Substitutions in a minibinder against a Bacillus ToxN/AbiQ family toxin

The target is a ToxN/AbiQ family toxin from a Bacillus type III toxin-antitoxin system.

Target sequence: MKIYILKDKYINHLQKNEPNNKVMFNKPEKHPRPYVGVVLNMNEYNYFVPMSSAKEDRGRNLNSRVNTAIKDGDVILANLKFNNMIPVPKSQLSELDIKEILIKEPQYGRLLEKERQFIKKNVDNVHKKAHSVYTKVVDKKLPFFKNLCIDFKEMEKSHDSFVEREMHRKRQAILKMRQQER

Starting binder sequence: DPEADAIFARLLRRASPRRRRLLRLYWPFMRDLRRAARSSSGALRQLAREVAQLLIQRGVMTAANVRAFFRPR

The two are predicted to dock like this:
């Protein structure tokens, strides 16, 4: 089980196309926002669930129907924000090197490792909840979930637009380089 | 290119309706990319590999489709 961070370019792209401010800020404090990959649509989109720190969520009333607290005993370390999960192309992901972070920033590295172990132990429940939240918004169209969650279908369109733009740019580069060949 | 045409026809037959639409949309580009993947230029081959990964992420092709379609030879 791996934890990821996303490139700013992609988050900025999604934010421009999301009017309700539900694409979470990519660098809430010192560190980039961590994400966990989930299997929702095996053949179309790879979804990623953002994590918010306990500090970031202080004073907020989080709803367990769309969030999951990552706990160490009675202590909440972070929250998985399924209502803000987004589709992400592989080119926009970087895997966090927790071993390197443990060396350079031991306190942060230990926190990430505790969070990783919690998610690994609960991976089936994380995937089931991601699927449940997606289905309730997209298929069942339940108002409670639609109001709390990002518009998953609009984010899928924005994902596709990003990838198409990237492909168009690279196609132009290929055609120019081939014109320079004999 | 009869080989590319044969592979493309097979991909269309096995594709979902959504993937079939994408395959038709990107077919001219896929042909250009196949030529770039077989170029003597290392820079063209590398760029072709990068775009092939984007084709997977767009949902146009699976990883197996990319391996079959872009094989060097």
């Amino acid at each position: 089980m791996k934890i990821y961070i996303l490139k700013d370019k992609y988050i900025n792209h999604l934010q421009k196309n999301e009017p309700n401010n539900k694409v979470m800020f990519n660098k809430p404090e010192k560190h980039p926002r961590p994400y966990v990959g989930v299997v929702l649509n095996m053949n179309e989109y790879n979804y990623f669930v953002p994590m918010s720190s306990a500090k970031e969520d202080r004073g907020r009333n989080l709803n367990s129907r769309v969030n999951t607290a990552i706990k160490d005993g009675d202590v909440i370390l972070a929250n998985l924000k399924f209502n803000n999960m987004i589709p992400v192309p592989k080119s926009q992901l970087s895997e966090l090197d927790i071993k390197e972070i443990l060396i350079k920033e031991p306190q942060y590295g230990r926190l990430l490792e505790k969070e990783r172990q919690f998610i690994k132990k609960n991976v089936d429940n994380v995937h089931k909840k991601a699927h449940s939240v997606y289905t309730k918004v997209v298929d069942k169209k339940l108002p409670f979930f639609k109001n709390l969650c990002i518009d998953f279908k609009e984010m899928e369109k924005s994902h596709d637009s990003f990838v198409e733009r990237e492909m168009h740019r690279k196609r132009q580069a290929i055609l120019k380089m081939r014109q320079q060949e004999r | 290119d009869p080989e590319a045409d044969a592979i493309f026809a097979r991909l269309l037959r096995r594709a979902s309706p959504r993937r079939r639409r994408l395959l038709r949309l990107y077919w001219p580009f896929m042909r250009d990319l196949r030529r770039a993947a077989r170029s003597s230029s290392g820079a063209l081959r590398q760029l072709a590999r990068e775009v092939a990964q984007l084709l997977i992420q767009r949902g146009v092709m699976t990883a197996a489709n990319v391996r079959a379609f872009f094989r060097p030879r």

All structures and outcomes described here are computed predictions, and none has been measured in an experiment.

The first mutant, L54W, is predicted to impair binding. In the starting design, Leu54 on binder helix 3 sits among the target's Val163, Glu166, Met167 and Lys170. With tryptophan there, the binder cannot be placed reliably on the target, possibly because the indole ring is too large for the space.

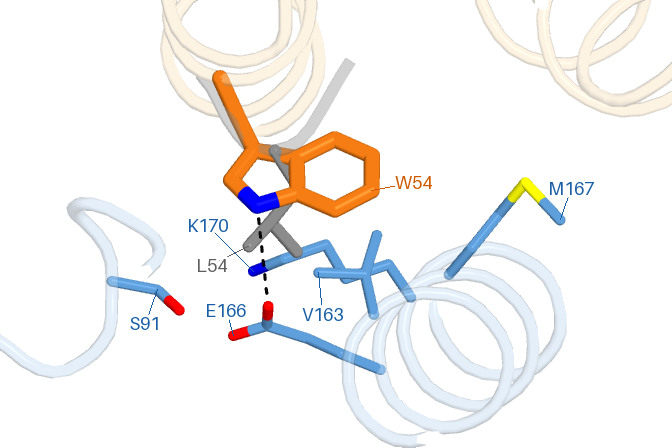
L54W beside target Val163, Glu166, Met167 and Lys170, with the old side chain in gray, the new one in orange and target residues in blue. In every panel, a dashed line is a polar contact in that particular model; the description keeps to bonds found in a majority of the models.

Predicted binding is also reduced by L54E, and the binder's position is again uncertain. Glutamate is closer to leucine in size, but it would bring a negative charge against nonpolar side chains and near the target's Glu166, which may explain the loss. The starting design remains the running best.

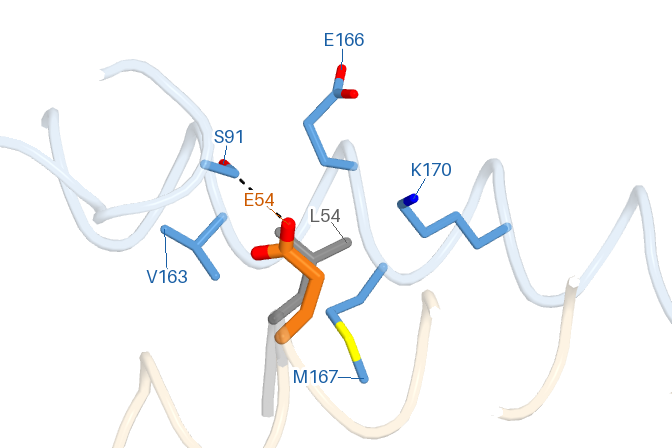
L54E with target Val163, Glu166, Met167 and Lys170.

F29T is predicted to improve binding greatly. On binder helix 2, Phe29 lies against target Met167 and Arg171, whereas threonine touches only Arg171. The binder's Asp32 gains contact with target Leu175, and its Ala36 with target Ile174, although the salt bridges from binder Arg18 to target Asp160 and from Asp32 to target Arg178 are lost. The smaller side chain may let helix 2 settle more closely against the target. This mutant becomes the running best.

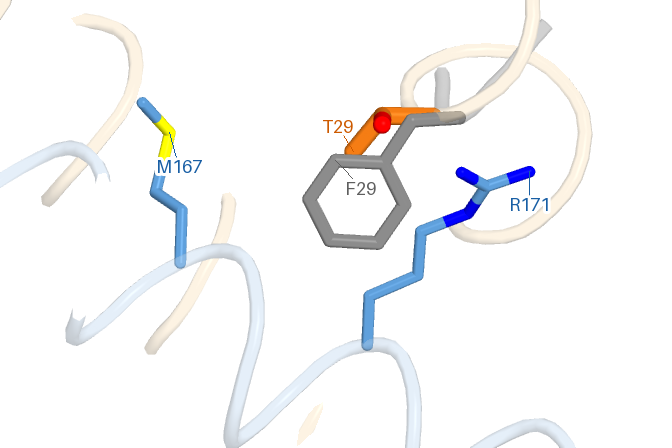
F29T with target Met167 and Arg171.

With A36I+E50N, predicted binding is sharply reduced, and no dependable arrangement of the complex emerges. In the running best, Ala36 on helix 2 rests against target Ile174, and Glu50 on helix 3 forms a salt bridge with target Lys170. Isoleucine may crowd the first site, and neutral asparagine cannot supply the charge at the second, but their effects cannot be separated.

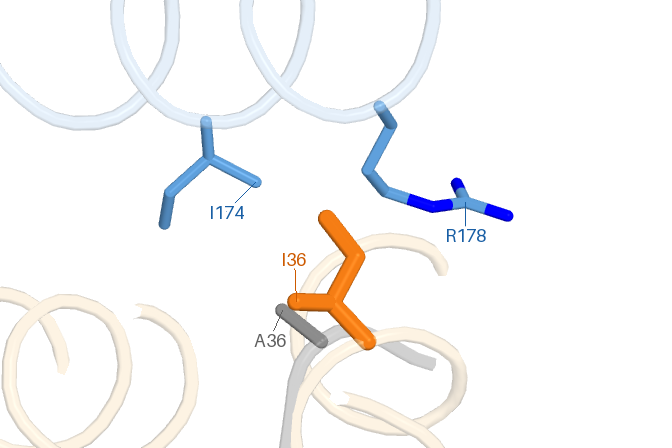
A36I near target Ile174 and Arg178, with the mutant superimposed on the earlier design's pose.

Q57D brings a large improvement in predicted binding. Gln57 on binder helix 3 touches Pro89 and Lys90 in a target loop and hydrogen bonds to the Lys90 backbone. Aspartate keeps these interactions and adds contact with target Val163, while binder Gln53 now meets Lys90. The shorter, negatively charged side chain plausibly suits this lysine-bearing loop, although no salt bridge appears. Q57D joins F29T in the running best.

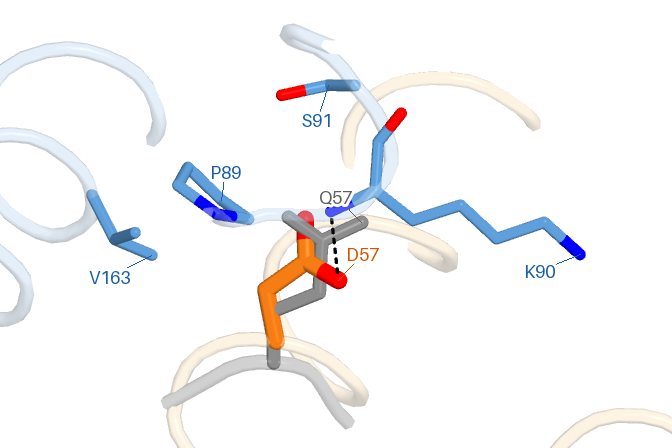
Q57D with target Pro89, Lys90, Ser91 and Val163.

L33P+S41A is predicted to impair binding severely. Binder Leu33 on helix 2 only grazes target Ile174, and Ser41 in the following loop only grazes target Met177 and Glu181, yet the mutant has no well-defined binding position. Since so little direct contact is at stake, disruption of the helix by proline is a likely cause, though S41A may contribute.

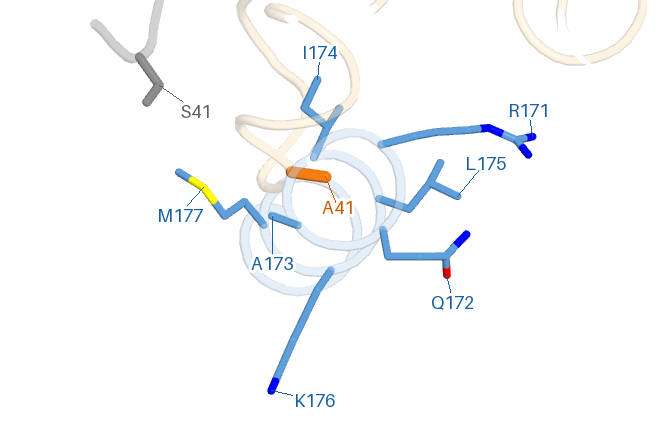
S41A with the target segment from Arg171 to Met177, the mutant being overlaid on the earlier design's pose.

Predicted binding is essentially unchanged by A63E. Ala63 on binder helix 4 makes no consistent contact with the target, and glutamate merely brushes target Lys90. The opposite charges seem too loosely associated to matter, and the substitution is not retained.

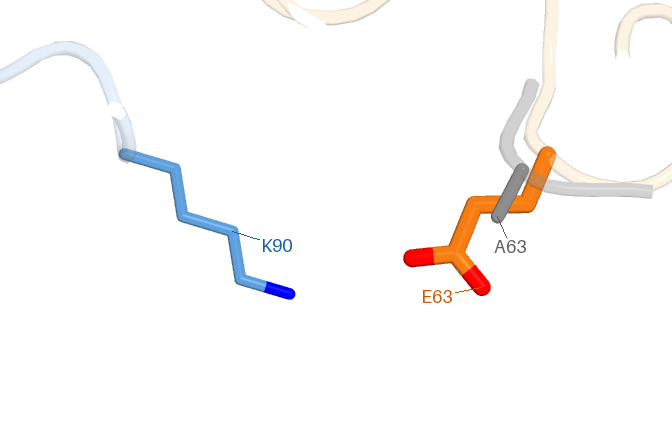
A63E with target Lys90.

Y26F+L33A, both on binder helix 2, is predicted to improve binding. Tyr26 contacts target Met167, and phenylalanine, which lacks the hydroxyl, contacts target Glu164 as well. Ala33 stays at the fringe of target Ile174, as leucine does. Binder Ala43 and Leu47 also gain contacts with target Met177 and Lys170, respectively, suggesting a modest resettling of the interface. Neither substitution can be credited alone, and both enter the running best.

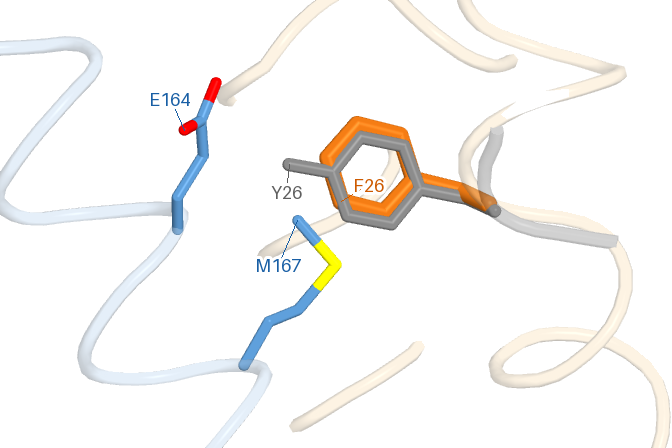
Y26F with target Glu164 and Met167.

For L54M, predicted binding is greatly reduced. Methionine preserves the leucine's contacts with target Glu166, Met167 and Lys170 but loses Val163. Binder Asp57 also loses its contact with target Pro89 and its hydrogen bond to the Lys90 backbone, and binder Leu47 parts from Lys170. New contacts from binder Arg18 and Leu25 to target Glu44 and Glu164, respectively, do not compensate. Hydrophobicity alone therefore seems insufficient here, and leucine's branched shape may help hold its neighbors in place.

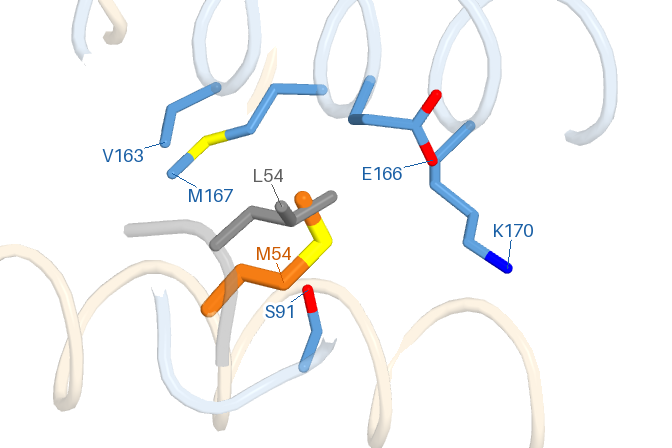
L54M with target Val163, Glu166, Met167 and Lys170.

D32E+L54A is likewise predicted to impair binding strongly. The longer Glu32 still touches target Leu175 but lacks the aspartate's salt bridge to target Arg171, and Ala54 reaches only target Met167. Binder Asp57 slips away from target Pro89 and Val163, while binder Arg18 gains a hydrogen bond to target Tyr45. An underfilled site at position 54 would fit the earlier mutants, but the missing salt bridge could also matter.

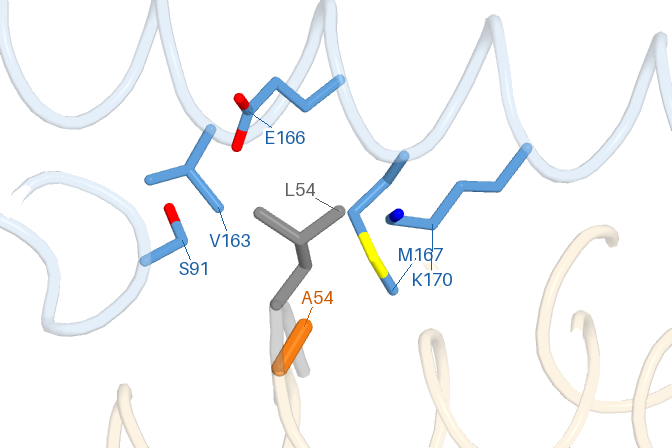
L54A with target Val163, Glu166, Met167 and Lys170.

L44K leaves predicted binding about the same. Leu44 on binder helix 3 lies against target Ile174, Met177 and Arg178. Lysine keeps Met177 and forms a salt bridge with target Glu181, while binder Asp32 regains its bridge to Arg178. The new charge pairs may offset the lost packing, and the running best keeps leucine.

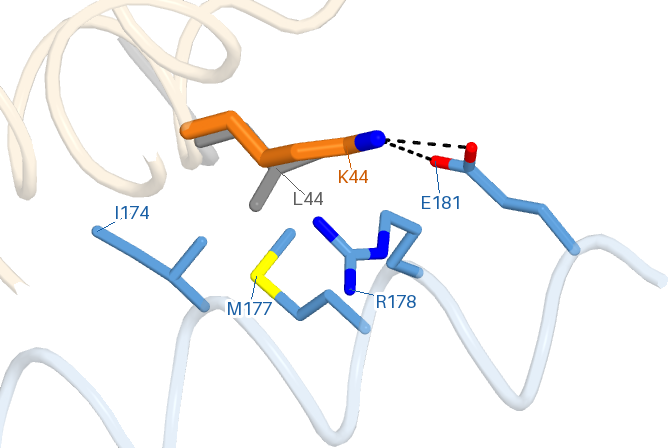
L44K with target Ile174, Met177, Arg178 and Glu181.

A large reduction in predicted binding follows from A48K+V51A, both on binder helix 3. Ala48 lightly touches target Ile174, whereas lysine finds no stable partner. Val51 rests on target Lys170, whereas alanine only skims target Met167. The loss may reflect the missing valine bulk, a long charged side chain that is hard to accommodate at position 48, or both.

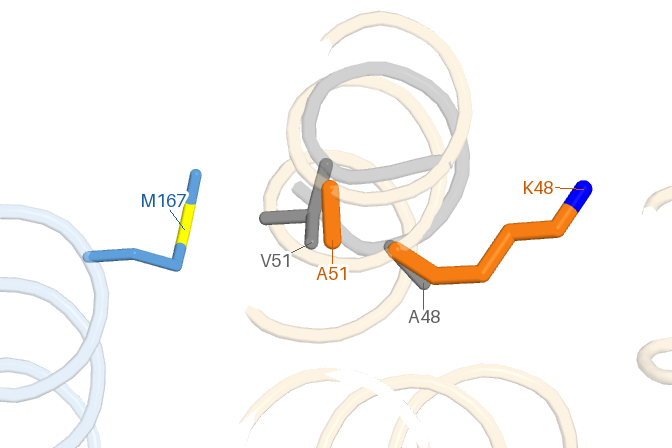
A48K+V51A near target Met167, with the earlier binder superimposed on the new pose.

With L44I, predicted binding shows no clear change. Isoleucine retains target Met177 and Arg178 and exchanges Ile174 for Glu181, while the salt bridge from binder Arg18 to target Glu44 disappears. Position 44 seems much less sensitive to side-chain shape than position 54. The substitution is not carried forward.

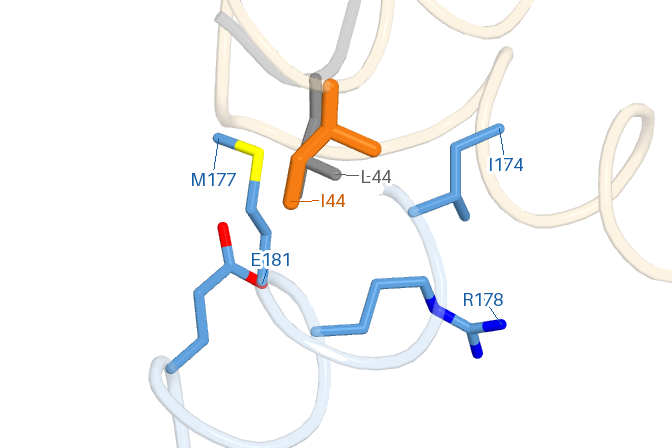
L44I with target Ile174, Met177, Arg178 and Glu181.

L44P is also predicted to have little effect on binding. Proline touches only target Met177, which binder Leu47 now reaches too. Position 44 lies near the start of helix 3, where proline is generally easier to accommodate than in the middle of a helix, and this may explain the tolerance. The running best stays as it is.

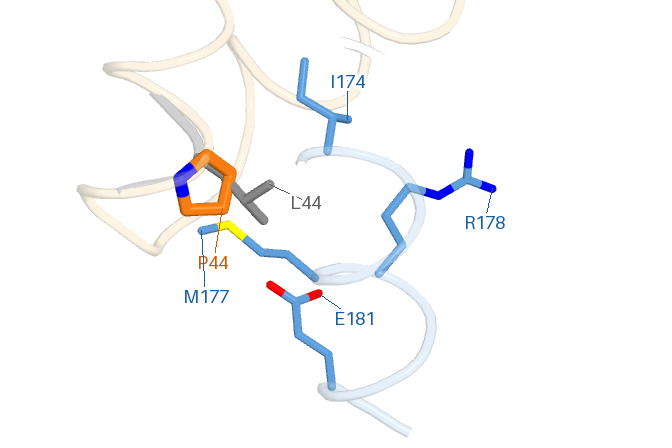
L44P with target Ile174, Met177, Arg178 and Glu181.

Predicted binding is effectively unchanged by R35A. Arg35 on binder helix 2 lies against target Arg178, bringing like charges together. Alanine removes the charge and keeps the contact, but binder Ala43 loses touch with target Met177. Any relief of repulsion appears small or offset, and Arg35 is retained.

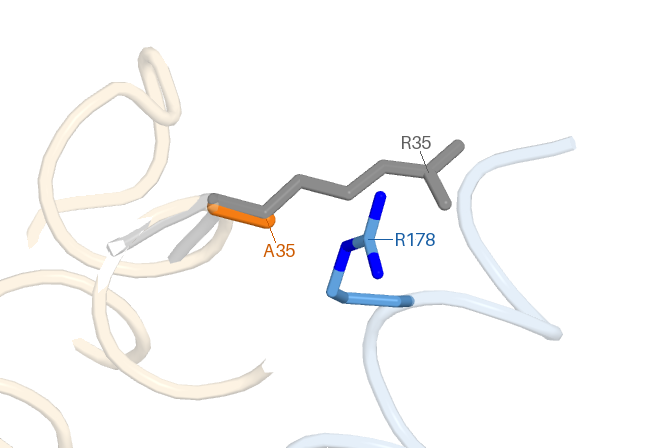
R35A with target Arg178.

V51D+L54F is predicted to impair binding greatly, leaving the binder without a reliable placement. In the running best, Val51 and Leu54 both lean on target Lys170, and Leu54 also reaches target Val163, Glu166 and Met167. Aspartate introduces a charge into this nonpolar face of helix 3 and phenylalanine a rigid, bulky ring, and either could spoil the fit.

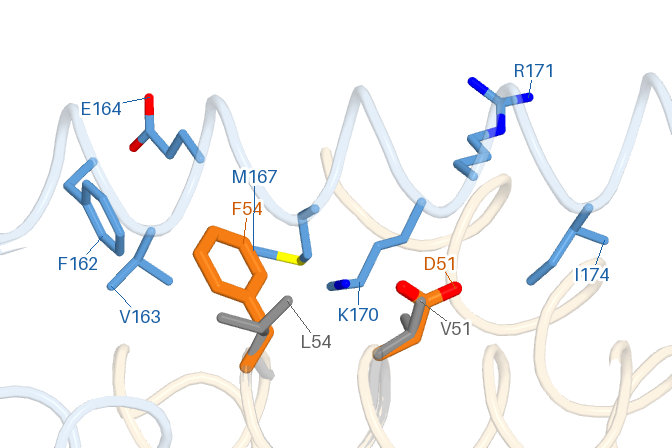
V51D+L54F near target Val163, Met167, Lys170 and Ile174, with the mutant overlaid on the earlier design's pose.

T29E+D57L strongly reduces predicted binding. Glu29 keeps the threonine's contact with target Arg171 and adds Met167, while binder Arg31 comes close to the like-charged Arg171. Asp57 in the running best hydrogen bonds to target Lys90 and Ser91 and touches Pro89 and Val163, whereas leucine retains only the Pro89 contact. Losing the polar attachment to the loop is a plausible cause, though the larger residue at position 29 may share responsibility.

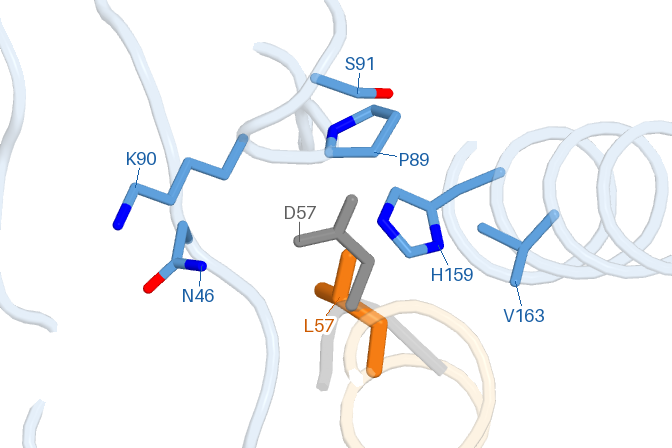
D57L with target Pro89, Lys90, Ser91 and Val163.

The best design overall carries Y26F+F29T+L33A+Q57D. Its predicted binding is greatly improved over that of the starting design, and its interface is modelled with confidence.

Final binder sequence: DPEADAIFARLLRRASPRRRRLLRLFWPTMRDARRAARSSSGALRQLAREVAQLLIDRGVMTAANVRAFFRPR

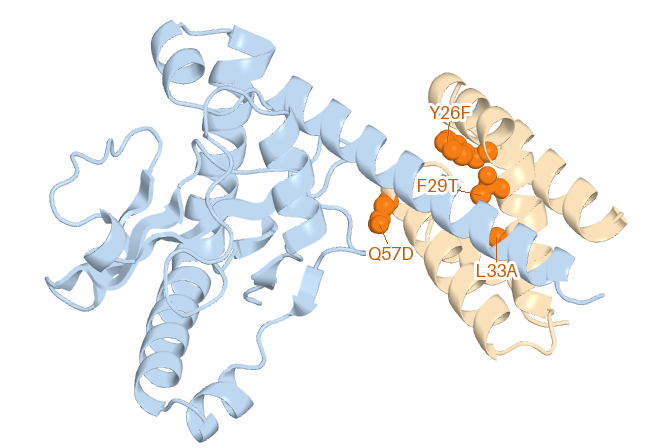
The whole final complex, with the target in pale blue, the binder in pale orange and the side chains that differ from the start as orange spheres.

Taken together, the predictions favor a binder that lays helices 2 and 3 along the target's helical surface from Asp160 to Arg178 and also holds the loop from Pro89 to Ser91. Binder Leu47, Val51, Leu54 and Leu55 form the nonpolar center. Position 54 favors leucine over tryptophan, glutamate and even methionine, and position 57 favors a short, hydrogen-bonding aspartate beside the loop. On helix 2, threonine is preferred to phenylalanine at position 29, and Phe26 and Ala33 are favored as a pair.

Around this center, the modelled salt bridges join binder Arg18 to target Glu44, binder Asp32 to target Arg171, binder Glu50 to target Lys170, and binder Arg58 to target Asp160 and Glu164, although their individual contributions are not isolated. Binder positions 35, 44 and 63 tolerate the substitutions tried without a predicted gain. The predictions argue most clearly against replacing Leu54. With less certainty, because the evidence comes from paired substitutions, they also disfavor proline within helix 2, bulk at binder positions 36 and 48, a smaller or charged residue at 51, a nonpolar residue at 57, and loss of the salt bridges to target Lys170 and Arg171.